# Editing a nanobody against a TerB family protein

A phenylalanine on a helix, with an isoleucine and a threonine beside it, marks this site on a TerB family tellurite resistance protein from Chitinophagaceae. The binder is a nanobody, numbered sequentially rather than by an antibody scheme. Nothing here is measured: the structures are predicted, and each outcome reflects a computed score for the interface.

Target sequence: MAKGKPAKNGYILLPSQKTGFPMYREKIRSADQALVHLAYHCCLKDGEMQAEELDLIAASFVAKGVNKDLDLKEEMKVYQSYANDLRDETTYLIFLISTISPKYKLALFAFCADIVYRNHQVTMGEEILLHKLAGLLYISETESTTLQRFIHEMYLVEKANQF

Starting nanobody: QVQLVQSGGGLVQAGGSLRLSCAASVRTFSLLLLGWYRQAPGKQRELVADITVDGNTYYADSGKGRFTISRDNAKNTVYLQMNRLKPEDTAVYYCHALGVGEGSGEAWGQGTQVTVSS

The predicted pose of the binder on its target:
């Protein structure tokens, strides 16, 4: 098996050359698609989506004006077709965020965090995901921590039916 | 706002080589997703090659083994080396960038004609 060539001072770095593009580059073409796939990633990265959670995500999309003609079941199939092959999550998130091109970055972060915390137990992978998102959306550590605490407590209140 | 200025291209015989260059006007070049697209007459623009922030590369089947994308973060420049060119490679080539934060969104270069004679 041939070894890769080492890096040199801004010259070409050639890791193993791969065939084809990640499917998400070809399949995600609109801001609405990118938002839906980001939501699916937040929900499914380290867990399974319950049917009830899928309905809540769909309702949230409607409330935020996501195109009603977008077939969320088809988009889920597309997400599932590439999710296990994601090798570089940071690149993937940059692609999604740049395609969304959000005007309200804190709101987008809150939307993602809400999905993660509703998935019950936050995994280390989901903590890393939110950390990456905060950096890519230019959300300060203080803003991120405060917002996540707020979202988590609101979920606990909802679950307990009391403050 | 990211501006992308391309250079290179031109007329070459089949079997020849060309190197396309694209310089970016942004402080956060190392955080850009960079790629090359091409558009042949009467066809839709298609992605040819991609390079990630970590230097991983991806290629369309049409250019696999012949094309090499690379980036030089010190020069804010992305390259496409095209070898063993075929008449089917004739197109306008566009560099492309996706960014977040202050350089957020999508940017395109002005386009560079590549013509491969048989």
């Amino acid at each position: 098996m041939a070894k890769g060539k080492p890096a040199k001072n801004g010259y070409i770095l050639l890791p193993s050359q791969k065939t084809g593009f990640p499917m998400y580059r070809e399949k995600i073409r609109s801001a609405d698609q990118a938002l839906v796939h980001l939501a699916y990633h937040c929900c499914l990265k380290d867990g399974e989506m319950q049917a009830e959670e899928l309905d809540l995500i769909a309702a949230s999309f409607v409330a935020k004006g996501v195109n009603k003609d977008l077939d969320l079941k088809e988009e889920m199939k597309v997400y599932q077709s590439y999710a296990n092959d994601l090798r570089d999550e940071t690149t993937y998130l940059i692609f999604l965020i740049s395609t969304i091109s959000p005007k309200y970055k804190l709101a987008l972060f809150a939307f993602c965090a809400d999905i993660v915390y509703r998935n019950h137990q936050v995994t280390m992978g989901e903590e890393i995901l939110l950390h990456k998102l905060a950096g890519l959306l230019y959300i300060s550590e203080t803003e991120s921590t405060t917002l996540q605490r707020f979202i988590h407590e609101m979920y606990l209140v909802e679950k307990a039916n009391q403050f | 706002q990211v501006q992308l200025v391309q250079s290179g291209g031109g007329l070459v015989q089949a079997g020849g080589s060309l190197r396309l260059s694209c310089a970016a006007s942004v402080r956060t070049f190392s955080l850009l997703l960079l790629g090359w697209y091409r558009q042949a007459p009467g066809k839709q623009r298609e992605l040819v090659a991609d390079i990630t922030v970590d230097g991983n590369t991806y290629y369309a089947d049409s250019g696999k083994g012949r094309f090499t994308i690379s980036r030089d973060n010190a020069k804010n420049t992305v390259y496409l080396q095209m070898n063993r060119l075929k008449p089917e490679d004739t197109a306008v080539y566009y560099c492309h960038a996706l960014g977040v934060g202050e350089g957020s969104g999508e940017a395109w270069g002005q386009g560079t004609q590549v013509t491969v004679s048989s």

Each step edits the parent, meaning the best design so far.

## Step 1: Thr28Asp

Thr28, in the binder's CDR1, has no consistent contact with the target. With aspartate there, the design is predicted to bind better and becomes the parent. Asp28 hydrogen-bonds to target Tyr138, probably adding an anchor for the loop.

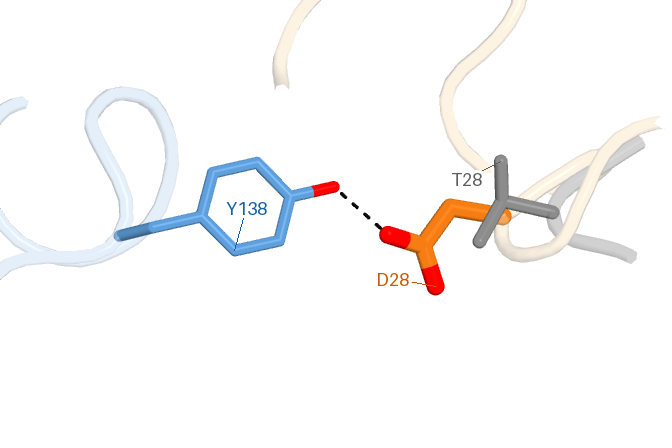
Thr28Asp beside Tyr138, with the old side chain gray, the new one orange and the target blue. In every panel, a dashed line is a polar contact in that particular model; some don't hold up in repeat predictions, and the text doesn't count them.

## Step 2: Thr52Asp

In CDR2, Thr52 rests against target Thr91. Aspartate is superior by the score and is kept. It still touches Thr91 but sits near the like charge of target Asp88, and binder Tyr59 loses contact with target Gln17. These contacts do not explain the gain.

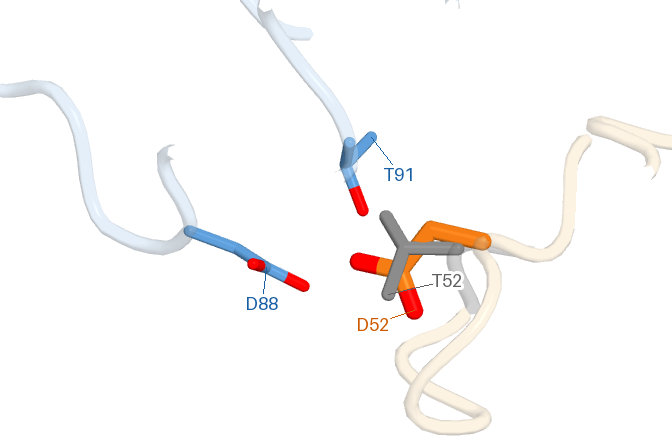
Thr52Asp with target Asp88 and Thr91.

## Step 3: Asp54Asn and Leu98Phe

Asp54 in CDR2 also lies near target Asp88, while Leu98 in CDR3 touches target Phe95. Together the edits are predicted to improve binding, and both carry forward.

Asn54 hydrogen-bonds to Asp88, replacing a likely repulsion with a favorable polar contact. Phe98 reaches target Arg25, Phe95 and Ser98, and the backbones of binder Gly99 and Gly105 gain hydrogen bonds to that serine. This step alone cannot divide the credit.

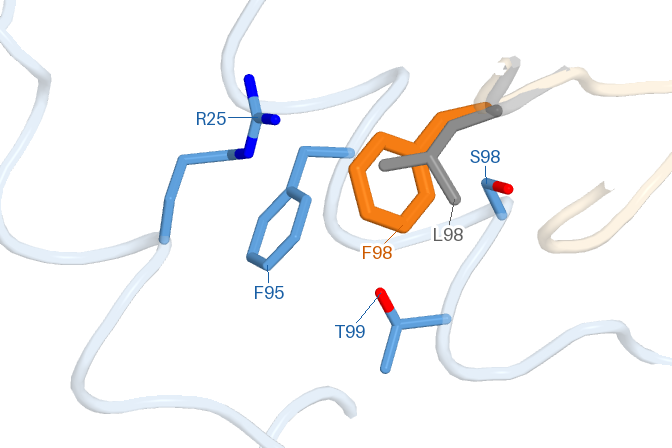
Leu98Phe with target Arg25, Phe95, Ser98 and Thr99.

## Step 4: Asp52Gln

The parent's Asp52 leans on target Thr91. Glutamine, longer and neutral, is predicted to bind far worse and is dropped. It still meets Thr91, but the nanobody shifts, with new backbone hydrogen bonds from binder Val53 and Asn54 to target Thr91 and Asp88. The extra length may displace CDR2.

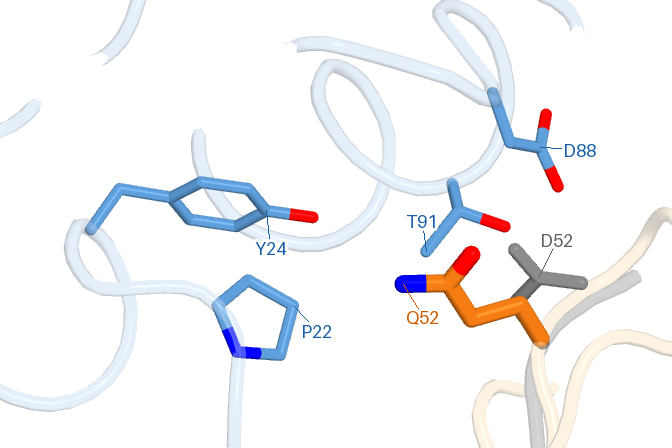
Asp52Gln with target Pro22, Tyr24, Asp88 and Thr91, the old binder overlaid on the new pose.

## Step 5: Phe98Leu

This reversion removes the ring that spans target Arg25, Phe95 and Ser98. The score is about level, so the parent stays. Leucine touches only Phe95, and both glycine hydrogen bonds disappear. Since that costs so little, Asp54Asn probably supplies most of the gain in step 3.

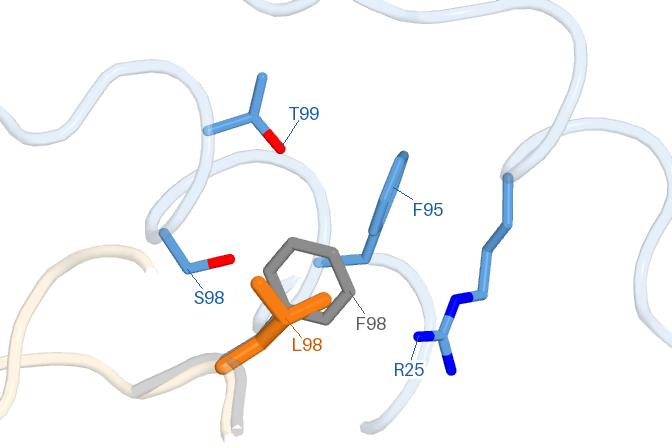
Phe98Leu with target Arg25, Phe95, Ser98 and Thr99.

## Step 6: Leu33Ile

Leu33 in CDR1 covers target Thr91, Ile94 and Phe95. Isoleucine leaves predicted binding essentially unchanged and is not adopted. It covers the same residues, while binder Val53 picks up target Ile94. This hydrophobic patch seems to accept either branched isomer.

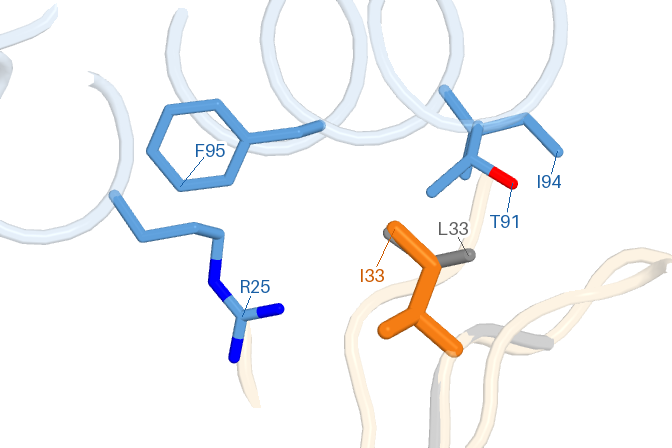
Leu33Ile with target Arg25, Thr91, Ile94 and Phe95, the old binder overlaid on the new pose.

## Step 7: Gly101Trp and Gly105Lys

In CDR3, Gly101 grazes target Lys105, Leu136 and Tyr138, and the Gly105 backbone bonds to target Ser98. The variant is far inferior by the score. Trp101 only brushes the target's Lys105, and the new lysine merely skims target Ser98 and Ser101. The loop may need glycine's flexibility, though neither edit is isolated.

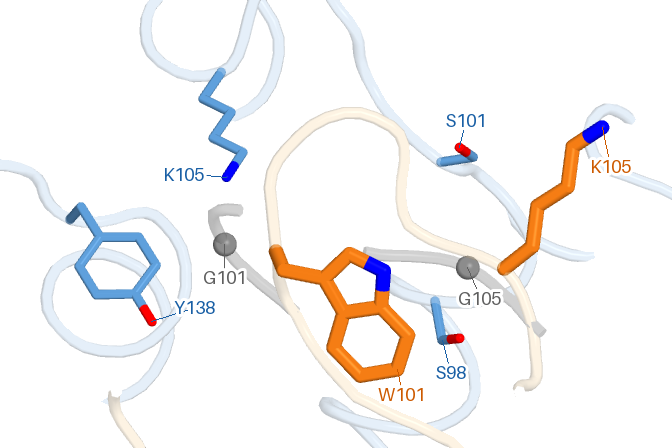
Gly101Trp and Gly105Lys with target Ser98, Ser101, Lys105 and Tyr138.

## Step 8: Leu33Arg and Tyr58Asn

Binder Leu33 sits on the helical patch, and Tyr58 in CDR2 lies against target Phe21. Replacing both is predicted to impair binding severely. No reliable pose emerges, so the cause is conjecture: a charge in a hydrophobic patch, lost aromatic packing, or both.

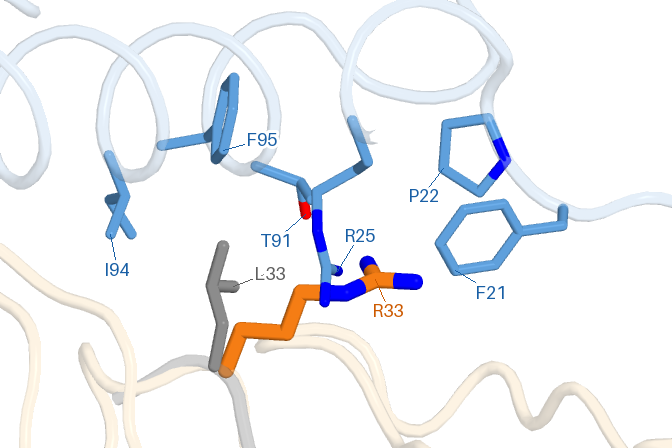
Leu33Arg placed on the earlier pose, with target Phe21, Pro22, Arg25, Thr91, Ile94 and Phe95.

## Step 9: Val100Met

Val100 in CDR3 nestles against target Ile94 and Ile97. With methionine, the nanobody is predicted to bind much worse and cannot be placed with confidence. Both side chains are hydrophobic, so valine's compact shape is probably what fits.

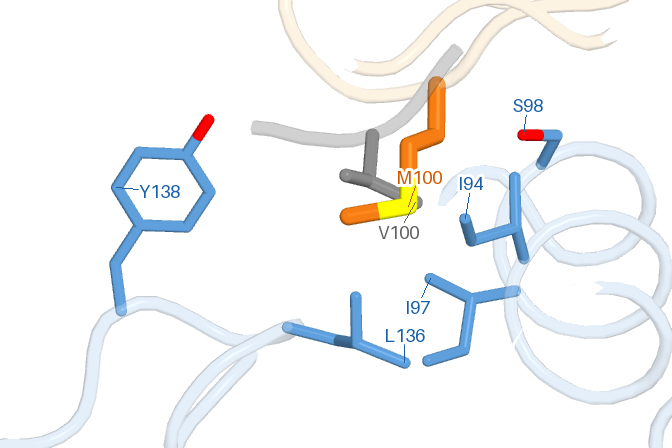
Val100Met with target Ile94, Ile97, Ser98, Leu136 and Tyr138.

## Step 10: Asn56Tyr and Ser104Tyr

Asn56 in CDR2 has no steady partner, and Ser104 in CDR3 lightly touches target Ile97, Ser98, Ser101 and Pro102. The score puts the double tyrosine far below the parent. Tyr56 meets target Arg87, Tyr104 only grazes Ser101, and the pose moves, perhaps to accommodate one or both rings.

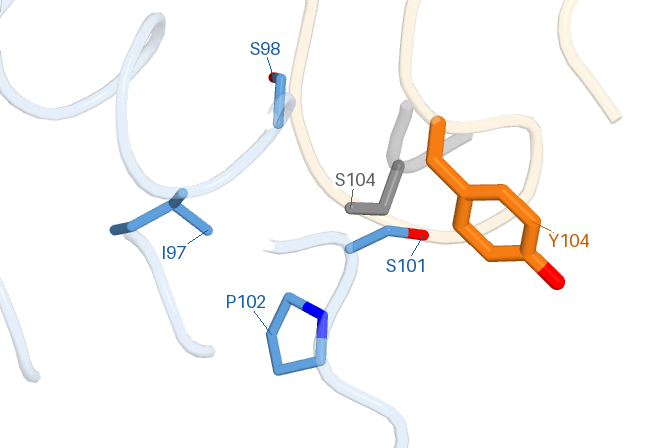
Ser104Tyr with target Ile97, Ser98, Ser101 and Pro102.

## Step 11: His96Asp

His96 in CDR3 just reaches target Arg25. Aspartate makes little difference to predicted binding, and the parent stands. Despite the opposite charges, contact with Arg25 remains marginal, probably too slight to matter. Binder Gly105 gains a hydrogen bond between its backbone and that of target Ser98, without evident benefit.

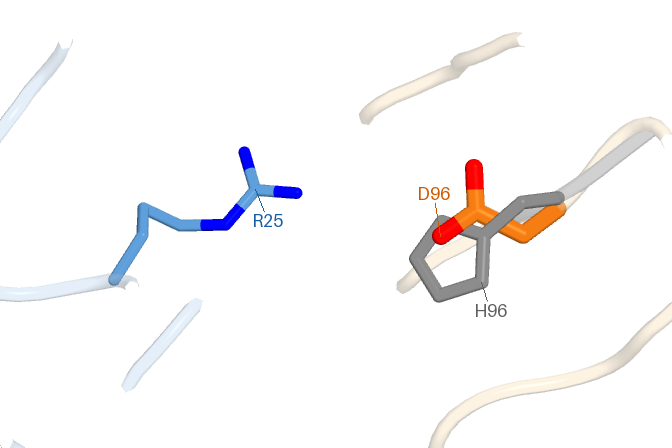
His96Asp with target Arg25, the old binder overlaid on the new pose.

## Step 12: Leu31Asn and Phe98Leu

Leu31 in CDR1 contacts target Ile94 and Leu136, while binder Phe98 spans target Arg25, Phe95 and Ser98. This pair is predicted to bind far worse. The pose shifts, Asn31 hardly reaches the leucine's partners, Leu98 keeps only Phe95, and the glycine hydrogen bonds go. Because Phe98Leu alone is neutral, lost hydrophobic packing at position 31 is the likelier cause.

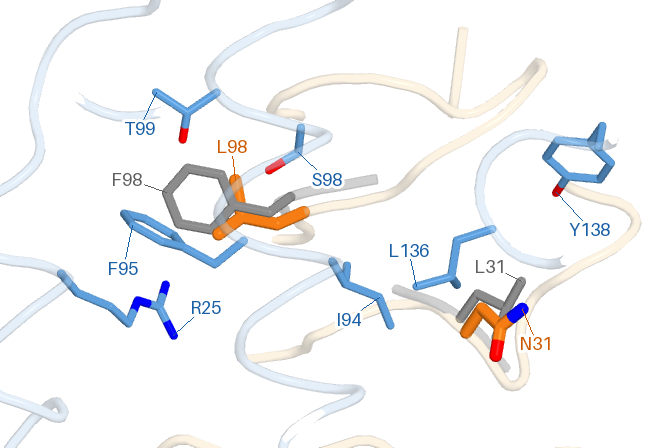
Leu31Asn and Phe98Leu with target Arg25, Ile94, Phe95, Ser98, Thr99, Leu136 and Tyr138.

## Step 13: Asp52His

Here a ring replaces the binder's aspartate against target Thr91. The result is greatly inferior by the score, with no dependable pose. As with glutamine, the side chain may be too large.

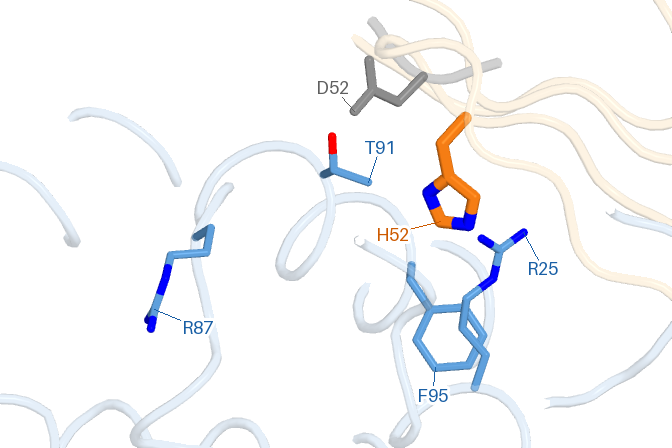
Asp52His with target Arg25, Arg87, Thr91 and Phe95.

## Step 14: Leu33Met and Gly105Pro

Binder Leu33 covers target Thr91, Ile94 and Phe95, and binder Gly105 bonds to target Ser98. These edits are predicted to impair binding sharply. In a shifted pose, Met33 retains only Thr91, although binder Val53 reaches Ile94. Pro105, rigid and lacking a backbone NH, only brushes Ser98. Either loss could be responsible.

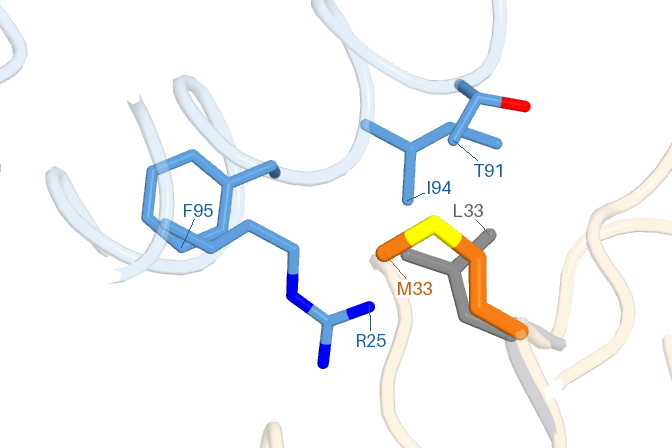
Leu33Met with target Arg25, Thr91, Ile94 and Phe95, the old binder overlaid on the new pose.

## Step 15: Asp28Leu and Gly105Ser

Binder Asp28 lies against target Tyr138 and hydrogen-bonds to it, while binder Gly105 holds target Ser98. The variant is predicted to bind much worse, and its placement is uncertain. Leucine's side chain cannot make the hydrogen bond, and serine may strain CDR3, but the two effects cannot be separated.

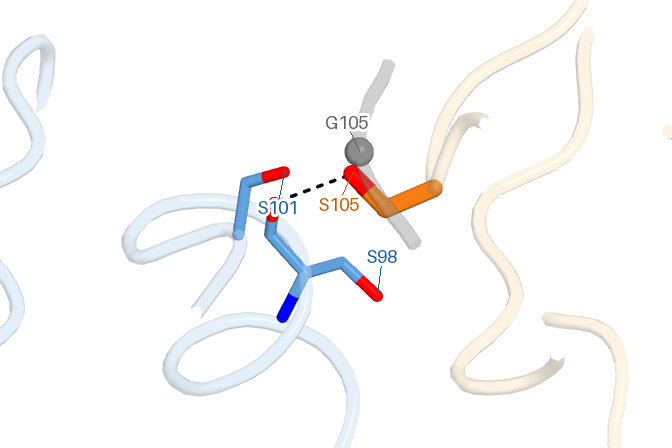
Gly105Ser with target Ser98 and Ser101.

## Step 16: Asp52Arg

This edit reverses the charge of the binder residue touching target Thr91. Arginine is far inferior by the score and yields no trustworthy pose. Any attraction to target Asp88 seems insufficient, and excess size again fits the pattern.

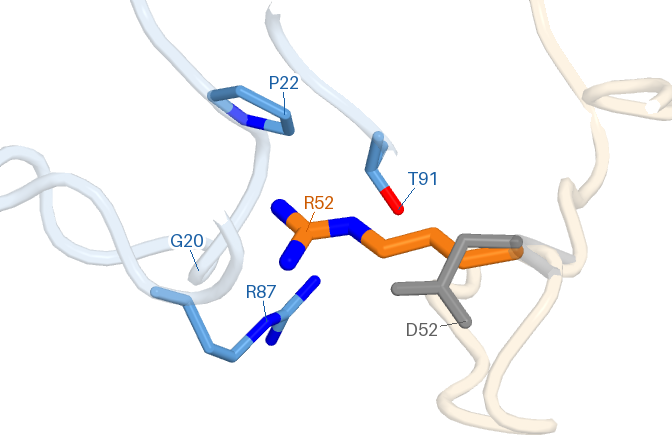
Asp52Arg placed on the earlier pose, with target Gly20, Pro22, Arg87 and Thr91.

## Step 17: Gly99Lys

Gly99 in CDR3 bonds through its backbone to target Ser98. Lysine is predicted to impair binding greatly, leaving the pose unresolved. There may be no room for a long side chain where the loop hugs the helix.

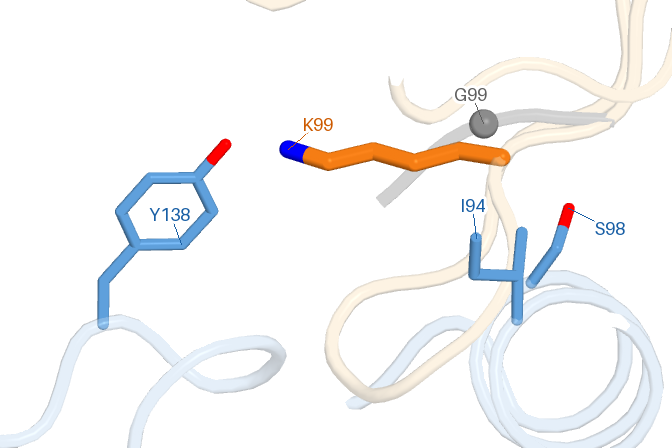
Gly99Lys placed on the earlier pose, with target Ile94, Ser98 and Tyr138.

## The design with Thr28Asp, Thr52Asp, Asp54Asn and Leu98Phe

The best design is the parent from step 3. It is predicted to bind far better than the start, with a confidently modelled interface.

Final nanobody: QVQLVQSGGGLVQAGGSLRLSCAASVRDFSLLLLGWYRQAPGKQRELVADIDVNGNTYYADSGKGRFTISRDNAKNTVYLQMNRLKPEDTAVYYCHAFGVGEGSGEAWGQGTQVTVSS

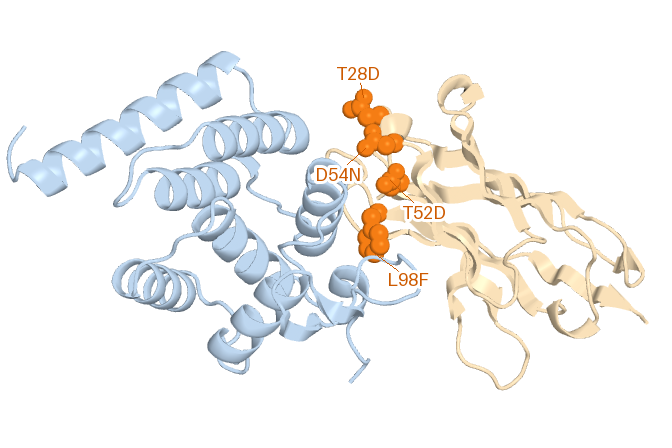
The final complex, with the target pale blue, the binder pale orange and the changed side chains as orange spheres.

The predictions favor branched hydrophobic side chains around target Ile94 and Phe95: binder Leu31, leucine or isoleucine at 33, and Val100, with leucine or phenylalanine at 98. Around that core they favor hydrogen bonds, from Asp28 to target Tyr138 and from a neutral Asn54 to target Asp88. Binder position 52 does best with a short side chain, aspartate ahead of threonine.

The model also retains binder Asp50 in a salt bridge with target Arg25, and binder Leu47 and Tyr58 against target Phe21, though none is tested alone. The predictions disfavor larger residues at 52, methionine at 100, lysine at 99 and probably a polar residue at 31. Binder Gly105 also looks safest left alone, although that evidence comes entirely from paired edits.